# Editing a nanobody against a bacterial nucleotidyltransferase

A lysine projects from a helix of our target, a nucleotidyltransferase from Pseudomonadota. In the starting nanobody complex, aspartates from the binder's CDR2 loop pair with its charge while a CDR3 tyrosine rests against it.

Target sequence: MSRDWTFYLEDIVESSTRVLDYTRGMTLDTFRNNDLVVDAVLRNLEVIGEAAKRLPKEARIAMPDIEWAKAAAFRDVIAHHYFGLNIGIVWDVVENKIPDIARSANALLKKVKSKNS

Starting nanobody: QVQLVESGGGVVQTGDSLMLSCTVSGHTFSLYSAGWFRQTPRKQREFVAAIDDTGDSTIYGNSVKGRFTVSRDNAKNMVYLRMNSLKPEDTAVYFCAVRRAYDPLTSDAESYDYWGQGTQVTVSS

Here is the predicted structure of the unmutated complex.
């Protein structure tokens, strides 16, 4: 009931985990040269962005170190730059943002689910 | 996606100690809780121990409580099982497994997402 937004947290945790798994052991160079991984990462970043748009204020406040407005806008950034896509910007998100997003969302989801038991 | 490899099994005598290790691949180990299970040919897979993502919470199967200790080192991507006061009844193939940390710790093998191949422990009388 008041827990509808946990589904959005689950989406964020699962999609950020996929991004980290897909890019395991890669560098920017190997990433840019693997079209399948790039496409899979972009799809999951879009899922994260859509879920971030749906997070309520209380969830965003619980994760103050995450720039949720930027995460929520990521789909638009990807769409505008696809034909001239800056892989370096995408890689920066993967390397420097996704680990924190995954950790923070996982911690909040764990806390919320423990209260429901 | 996530791959697990157990090591440290072998043949020991009743009363001995042994430590098993499980190496977990990838960047996401800190998002998982981990468990140890064991299997003999004649019994269902038995829960041994589980540990949450931070190492703060643990649960143990009744047959091993007080003798076995589960621990983890997230910096090394490792899960450990220290087995003290080993008995012939502890003879089994030991498996490590992981599940999402955001779900509560559980003894239910079906709730674990990724599994290792197992390592044999044999305790002689």
């Amino acid at each position: 009931m008041s827990r509808d937004w946990t589904f959005y947290l689950e989406d964020i945790v699962e999609s950020s985990t996929r991004v980290l798994d897909y890019t395991r052991g890669m560098t920017l160079d190997t990433f840019r040269n693997n079209d399948l991984v790039v496409d899979a990462v972009l799809r999951n970043l879009e899922v994260i962005g859509e879920a971030a748009k749906r997070l309520p204020k209380e969830a965003r406040i619980a994760m103050p170190d995450i720039e949720w407005a930027k995460a929520a806008a990521f789909r638009d950034v990807i769409a505008h730059h696809y034909f001239g896509l800056n892989i370096g910007i995408v890689w920066d998100v993967v390397e420097n943002k996704i680990p924190d997003i995954a950790r923070s969302a996982n911690a909040l989801l764990k806390k919320v689910k423990s209260k429901n038991s | 996606q996530v791959q697990l490899v157990e090591s440290g099994g072998g043949v020991v005598q009743t009363g001995d100690s042994l430590m098993l290790s499980c190496t977990v691949s990838g960047h996401t180990f800190s998002l998982y809780s981990a468990g140890w299970f064991r299997q003999t040919p004649r019994k269902q897979r038995e829960f041994v121990a589980a540990i949450d993502d931070t190492g703060d919470s643990t649960i143990y199967g009744n047959s091993v409580k007080g003798r076995f200790t589960v621990s983890r080192d997230n910096a090394k991507n490792m899960v450990y099982l220290r087995m003290n006061s080993l008995k012939p009844e502890d003879t089994a193939v030991y498996f490590c497994a992981v599940r999402r940390a955001y779900d509560p710790l559980t003894s239910d093998a079906e709730s674990y997402d990724y599994w290792g191949q197992g390592t044999q422990v044999t305790v002689s009388s």

That lysine is target K110, with each chain numbered sequentially rather than by an antibody scheme. All structures and binding outcomes here are computed, with no measured affinities behind them. Each variant is made from, and compared with, the best design so far, called the reference.

1. Does the G26V + Y32F variant bind less well than the reference? Prediction: No, about as well, and the reference stays. In CDR1, valine only grazes target D21 and R24, much as glycine grazed R24, while F32 settles against target T17. Binder H27 gains a backbone hydrogen bond to target D21 as binder T28 loses its bond there, so gains and losses may cancel.

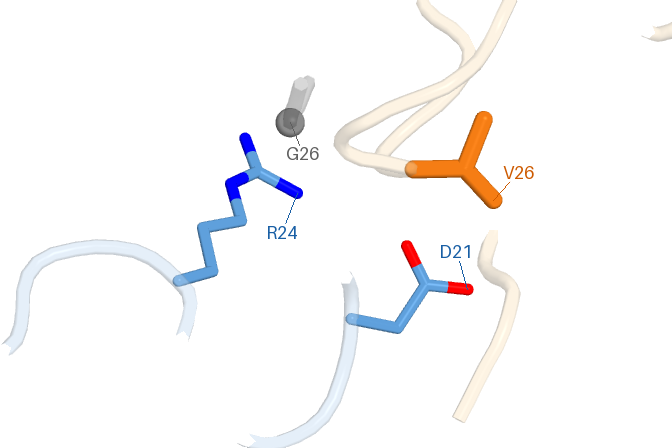
G26V beside target D21 and R24, with the old side chain gray, the new one orange and target residues blue. These views use one predicted model apiece and draw its polar contacts as dashes; the discussion ignores those that don't recur across predictions.

2. Does L31F + A101S help or harm binding? Prediction: It helps greatly, and this becomes the reference. In CDR1, phenylalanine keeps leucine's contacts with target A102 and N106 and also reaches T17 and R103. In CDR3, serine hydrogen-bonds to target N106, which alanine only brushed, and binder Y102 picks up target E10. Both the broader ring and the added hydroxyl plausibly contribute.

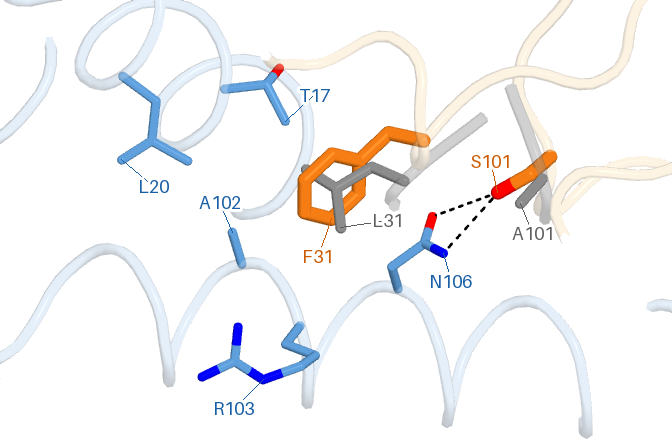
L31F + A101S among target T17, L20, A102, R103 and N106.

3. Would I regret ordering R100K + S101E? Prediction: Probably; binding gets much worse, and both edits are dropped. Binder R100 formed a salt bridge with target E14, and S101 bonded to target N106. The variant has no reliable modelled placement. Lysine's shorter reach or glutamate's added bulk and charge could be responsible.

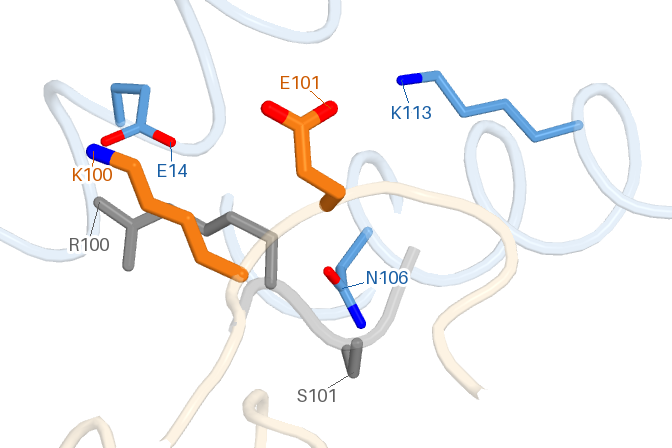
R100K + S101E laid onto the earlier pose, near target E14, N106 and K113.

4. Does T28V + Y102F strengthen the binder's hold? Prediction: No, it becomes far weaker, so the reference stands. Each edit removes a hydroxyl from a hydrogen-bonding residue: binder T28 bonded to target D21, and binder Y102 to target E14. No convincing complex emerges, and this pair alone cannot tell us which loss matters.

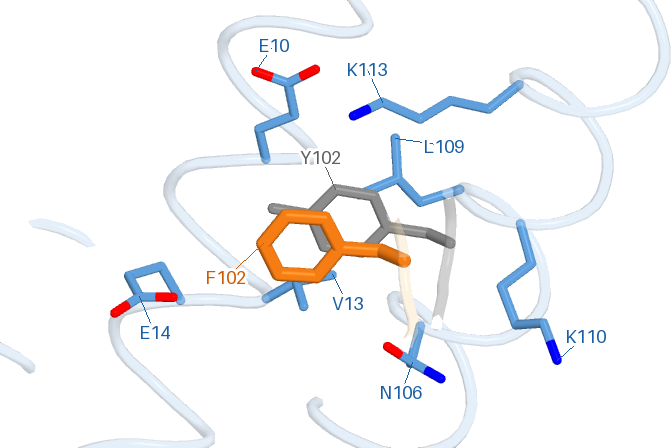
Y102F among target E10, V13, E14, L109, K110 and K113.

5. Would you expect T28L to loosen the hold? Prediction: No, it tightens it, and T28L is carried forward. Like threonine, leucine lies against target T17, L20 and D21, but it gives up the hydrogen bond to D21, and binder Y102 loses touch with target E10. A larger hydrophobic side chain may more than compensate. Since that bond appears dispensable, suspicion in the previous variant shifts toward Y102F, without clearing valine.

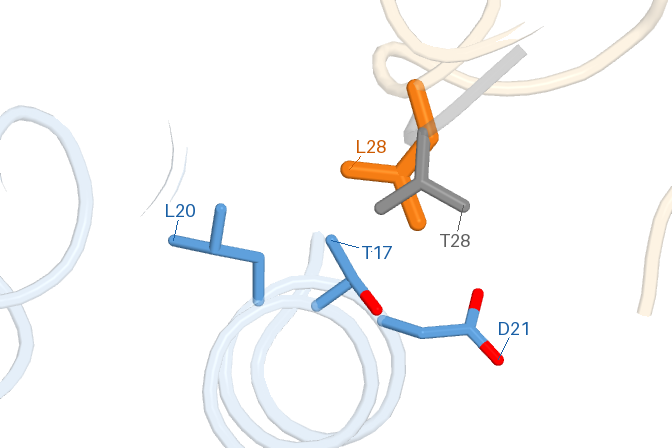
T28L beside target T17, L20 and D21.

6. What does R100E do to the strength of the complex? Prediction: It weakens it severely, so arginine stays. Reversing this CDR3 charge removes the salt bridge to target E14 and would put one acid beside another. Repulsion is a likely explanation, though the variant's geometry is uncertain.

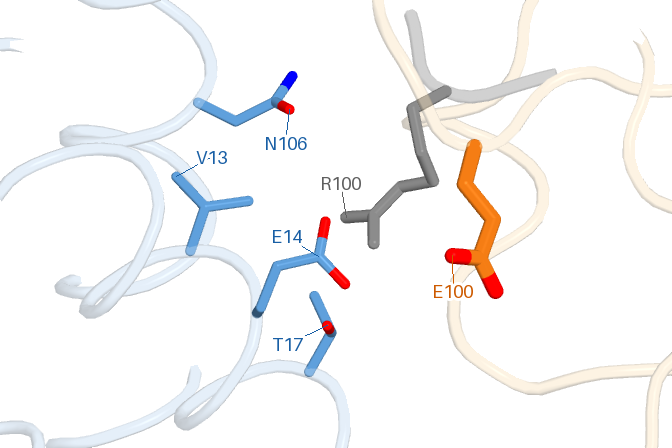
R100E laid onto the earlier pose, near target V13, E14 and T17.

7. Does S101R + D103Y bind less well than the reference? Prediction: Yes, far less well, and neither edit is kept. Binder S101 offered a small hydrogen-bonding group to target N106, and D103 an opposite charge to target K113. Arginine may crowd an already positive patch, while tyrosine cannot replace the salt bridge. Either could explain why the binder finds no clear seat.

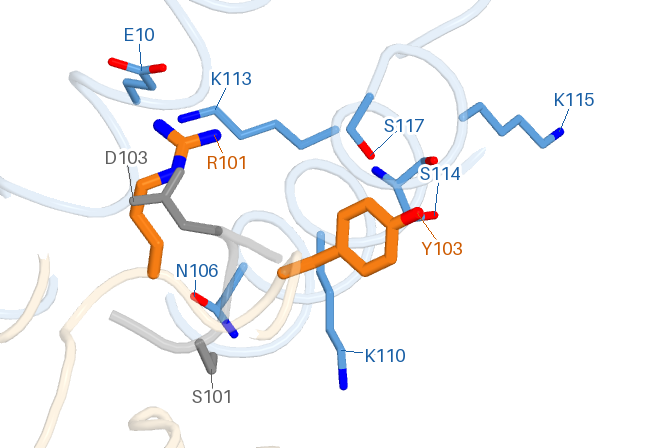
S101R + D103Y laid onto the earlier pose, near target N106, K110 and K113.

8. Plainly, does F31Y + Y102N help or harm? Prediction: It harms binding badly, and the reference is unchanged. F31Y adds a hydroxyl to the ring lying against target T17, A102, R103 and N106. Y102N replaces the ring spanning target V13, L109, K110 and K113 with a short amide. Burying a polar group or losing that packing could each be costly, but no dependable structure separates them.

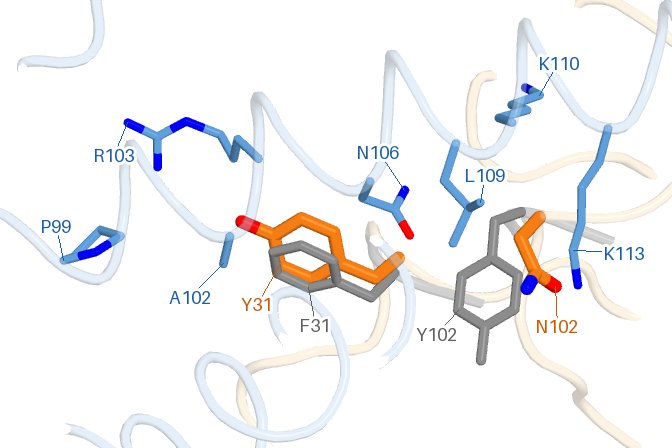
F31Y + Y102N laid onto the earlier pose, near target A102, R103, N106, L109 and K110.

9. Is Y102A something I'd regret ordering? Prediction: Probably; binding falls sharply, so tyrosine remains. Alanine removes both the ring that packed between the target's helices and the hydroxyl available to target E14. With only this edit, the binder no longer docks convincingly, suggesting that Y102 is an anchor.

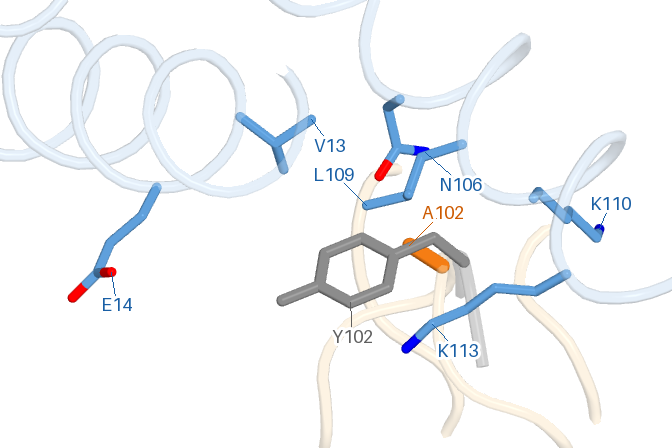
Y102A among target V13, E14, L109, K110 and K113.

10. Does G26R strengthen the grip on the target? Prediction: No, binding stays roughly where it was, as does the reference. Despite its length, arginine only skims target R24, just as glycine did. Binder H27 gains contact with target D21, to no evident benefit. Position 26 seems to lie at the rim, with room to spare.

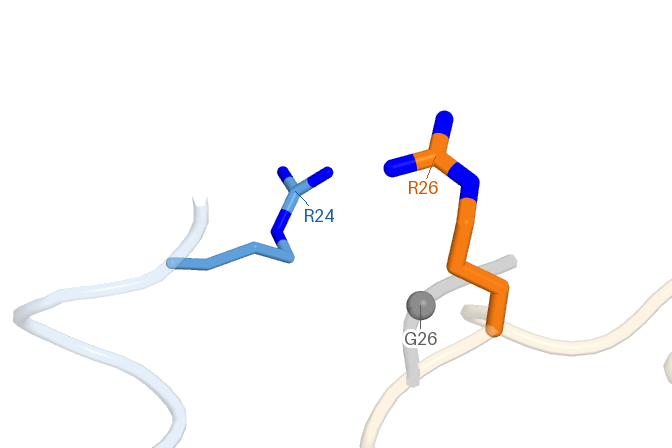
G26R beside target R24.

11. Would you expect F31H to loosen the binder's hold? Prediction: Yes, greatly, and phenylalanine is retained. Histidine is aromatic too, but smaller and more polar. Its placement is unresolved, but it probably makes a poorer cover for target A102 and the carbon-rich parts of T17, R103 and N106.

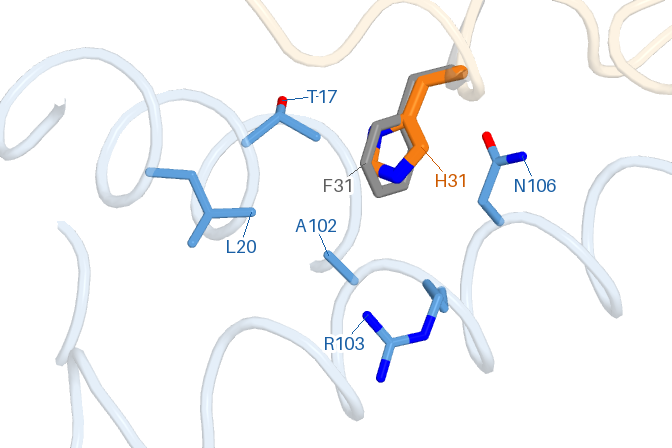
F31H laid onto the earlier pose, near target T17, A102, R103 and N106.

12. What does G26A + D103S do to the complex's strength? Prediction: It weakens it drastically, and both edits are discarded. Binder G26 hardly met target R24, whereas D103 formed a salt bridge with target K113. There is no trustworthy structure to inspect, but position 26 has tolerated larger residues, making the lost charge the likelier cause.

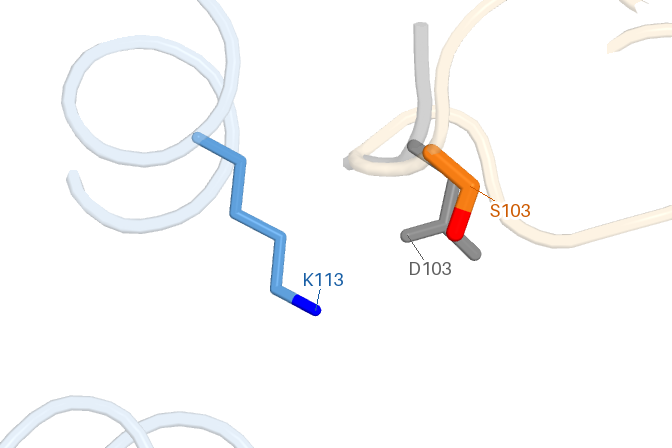
D103S beside target K113.

13. Does the D53N variant bind less well than the reference? Prediction: Yes, much less well, so aspartate stays. Asparagine has nearly the same shape but lacks the charge that paired this CDR2 residue with target K110. The binder loses its well-defined placement even with D52 still present, suggesting that the charge at 53 matters in its own right.

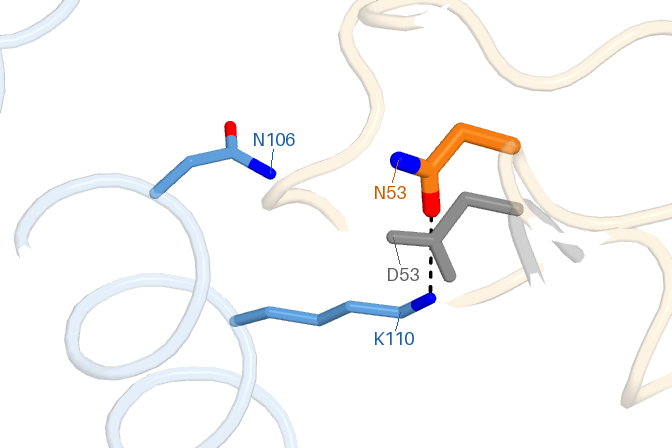
D53N beside target N106 and K110.

14. Does Y102M help or harm the nanobody's binding? Prediction: It harms it greatly and is set aside. Methionine could in principle meet target V13 and L109, but it lacks tyrosine's flat ring and cannot reproduce its hydrogen bond to target E14. No credible arrangement results, so hydrophobicity alone seems insufficient.

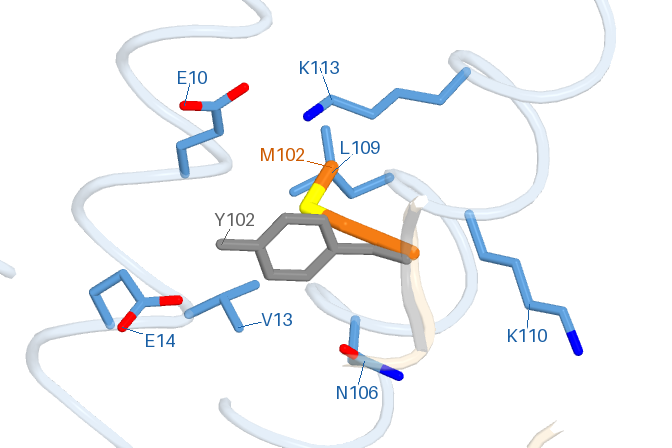
Y102M laid onto the earlier pose, near target V13, E14, L109, K110 and K113.

15. Would I regret ordering G26T? Prediction: No, it improves binding and becomes the reference. Threonine, like glycine, makes only glancing contact with target R24, while over in CDR3, binder Y102 regains its packing against target E10. The local contacts do not explain the gain, particularly as similarly shaped valine brought none alongside Y32F.

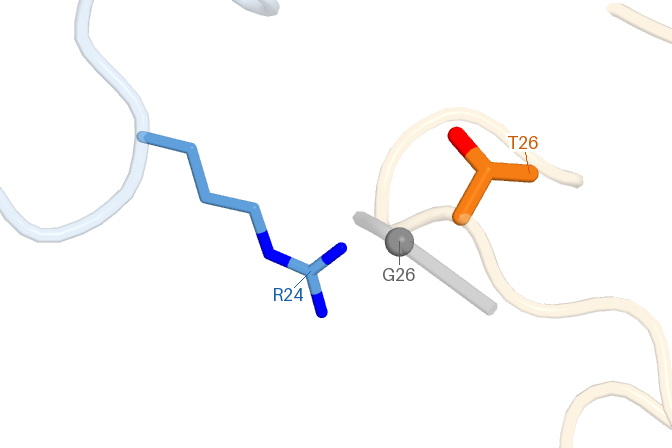
G26T beside target R24.

16. Does Y102R strengthen the hold on the target? Prediction: No, binding gets far weaker, and the reference stands. Tyrosine nestled among target E10, V13, E14, L109, K110 and K113, hydrogen-bonding to E14. Arginine might pair with the glutamates, but it sacrifices the ring and brings positive charge toward the lysines, perhaps explaining why no settled complex appears.

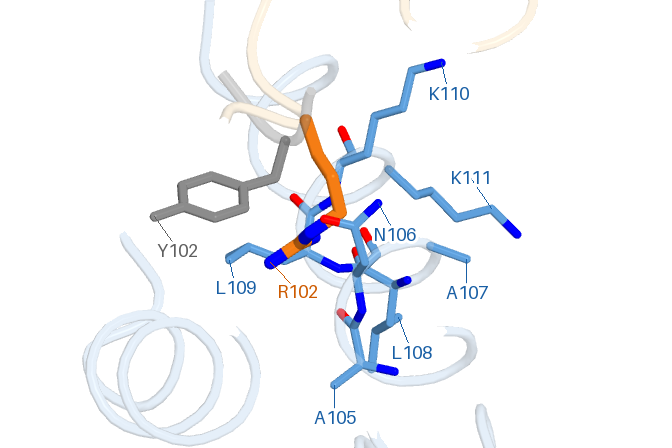
Y102R laid onto the earlier pose, near target N106, L109 and K110.

The best design overall carries G26T + T28L + L31F + A101S. It is predicted to bind far better than the start, with moderate confidence in its modelled interface.

Final nanobody: QVQLVESGGGVVQTGDSLMLSCTVSTHLFSFYSAGWFRQTPRKQREFVAAIDDTGDSTIYGNSVKGRFTVSRDNAKNMVYLRMNSLKPEDTAVYFCAVRRSYDPLTSDAESYDYWGQGTQVTVSS

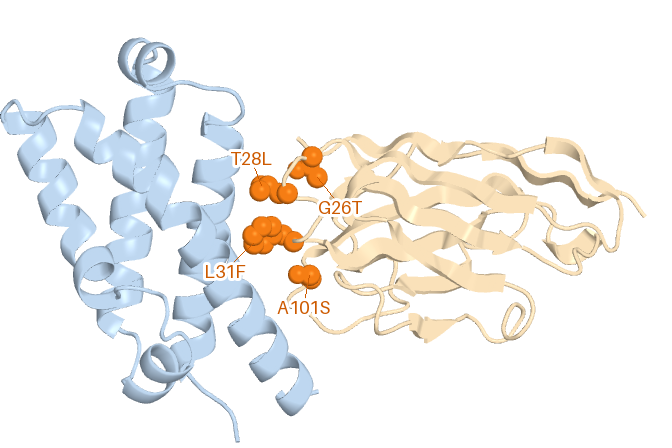
The whole final complex, with the target pale blue, the binder pale orange and side chains that differ from the start as orange spheres.

What does this target want from a binder? The predictions favor hydrophobic packing across its helices, supported by matched charges. In CDR1, that means leucine at 28 against target T17, L20 and D21, and phenylalanine at 31 over target A102 and its neighbors. Position 26 is permissive, with threonine preferred for unclear reasons. In CDR3, they favor tyrosine at 102, which both packs and bonds to target E14, and a small hydrogen-bonding residue at 101 facing target N106, although serine's contribution is never isolated.

For charge, the favored design sets binder R100 against target E14, D52 and D53 against target K110, and D103 against target K113. Single edits support R100 and D53, while D103 changes only in paired edits and D52 is untested. The predictions argue against neutralizing or reversing the tested charges, putting histidine at 31, or replacing Y102.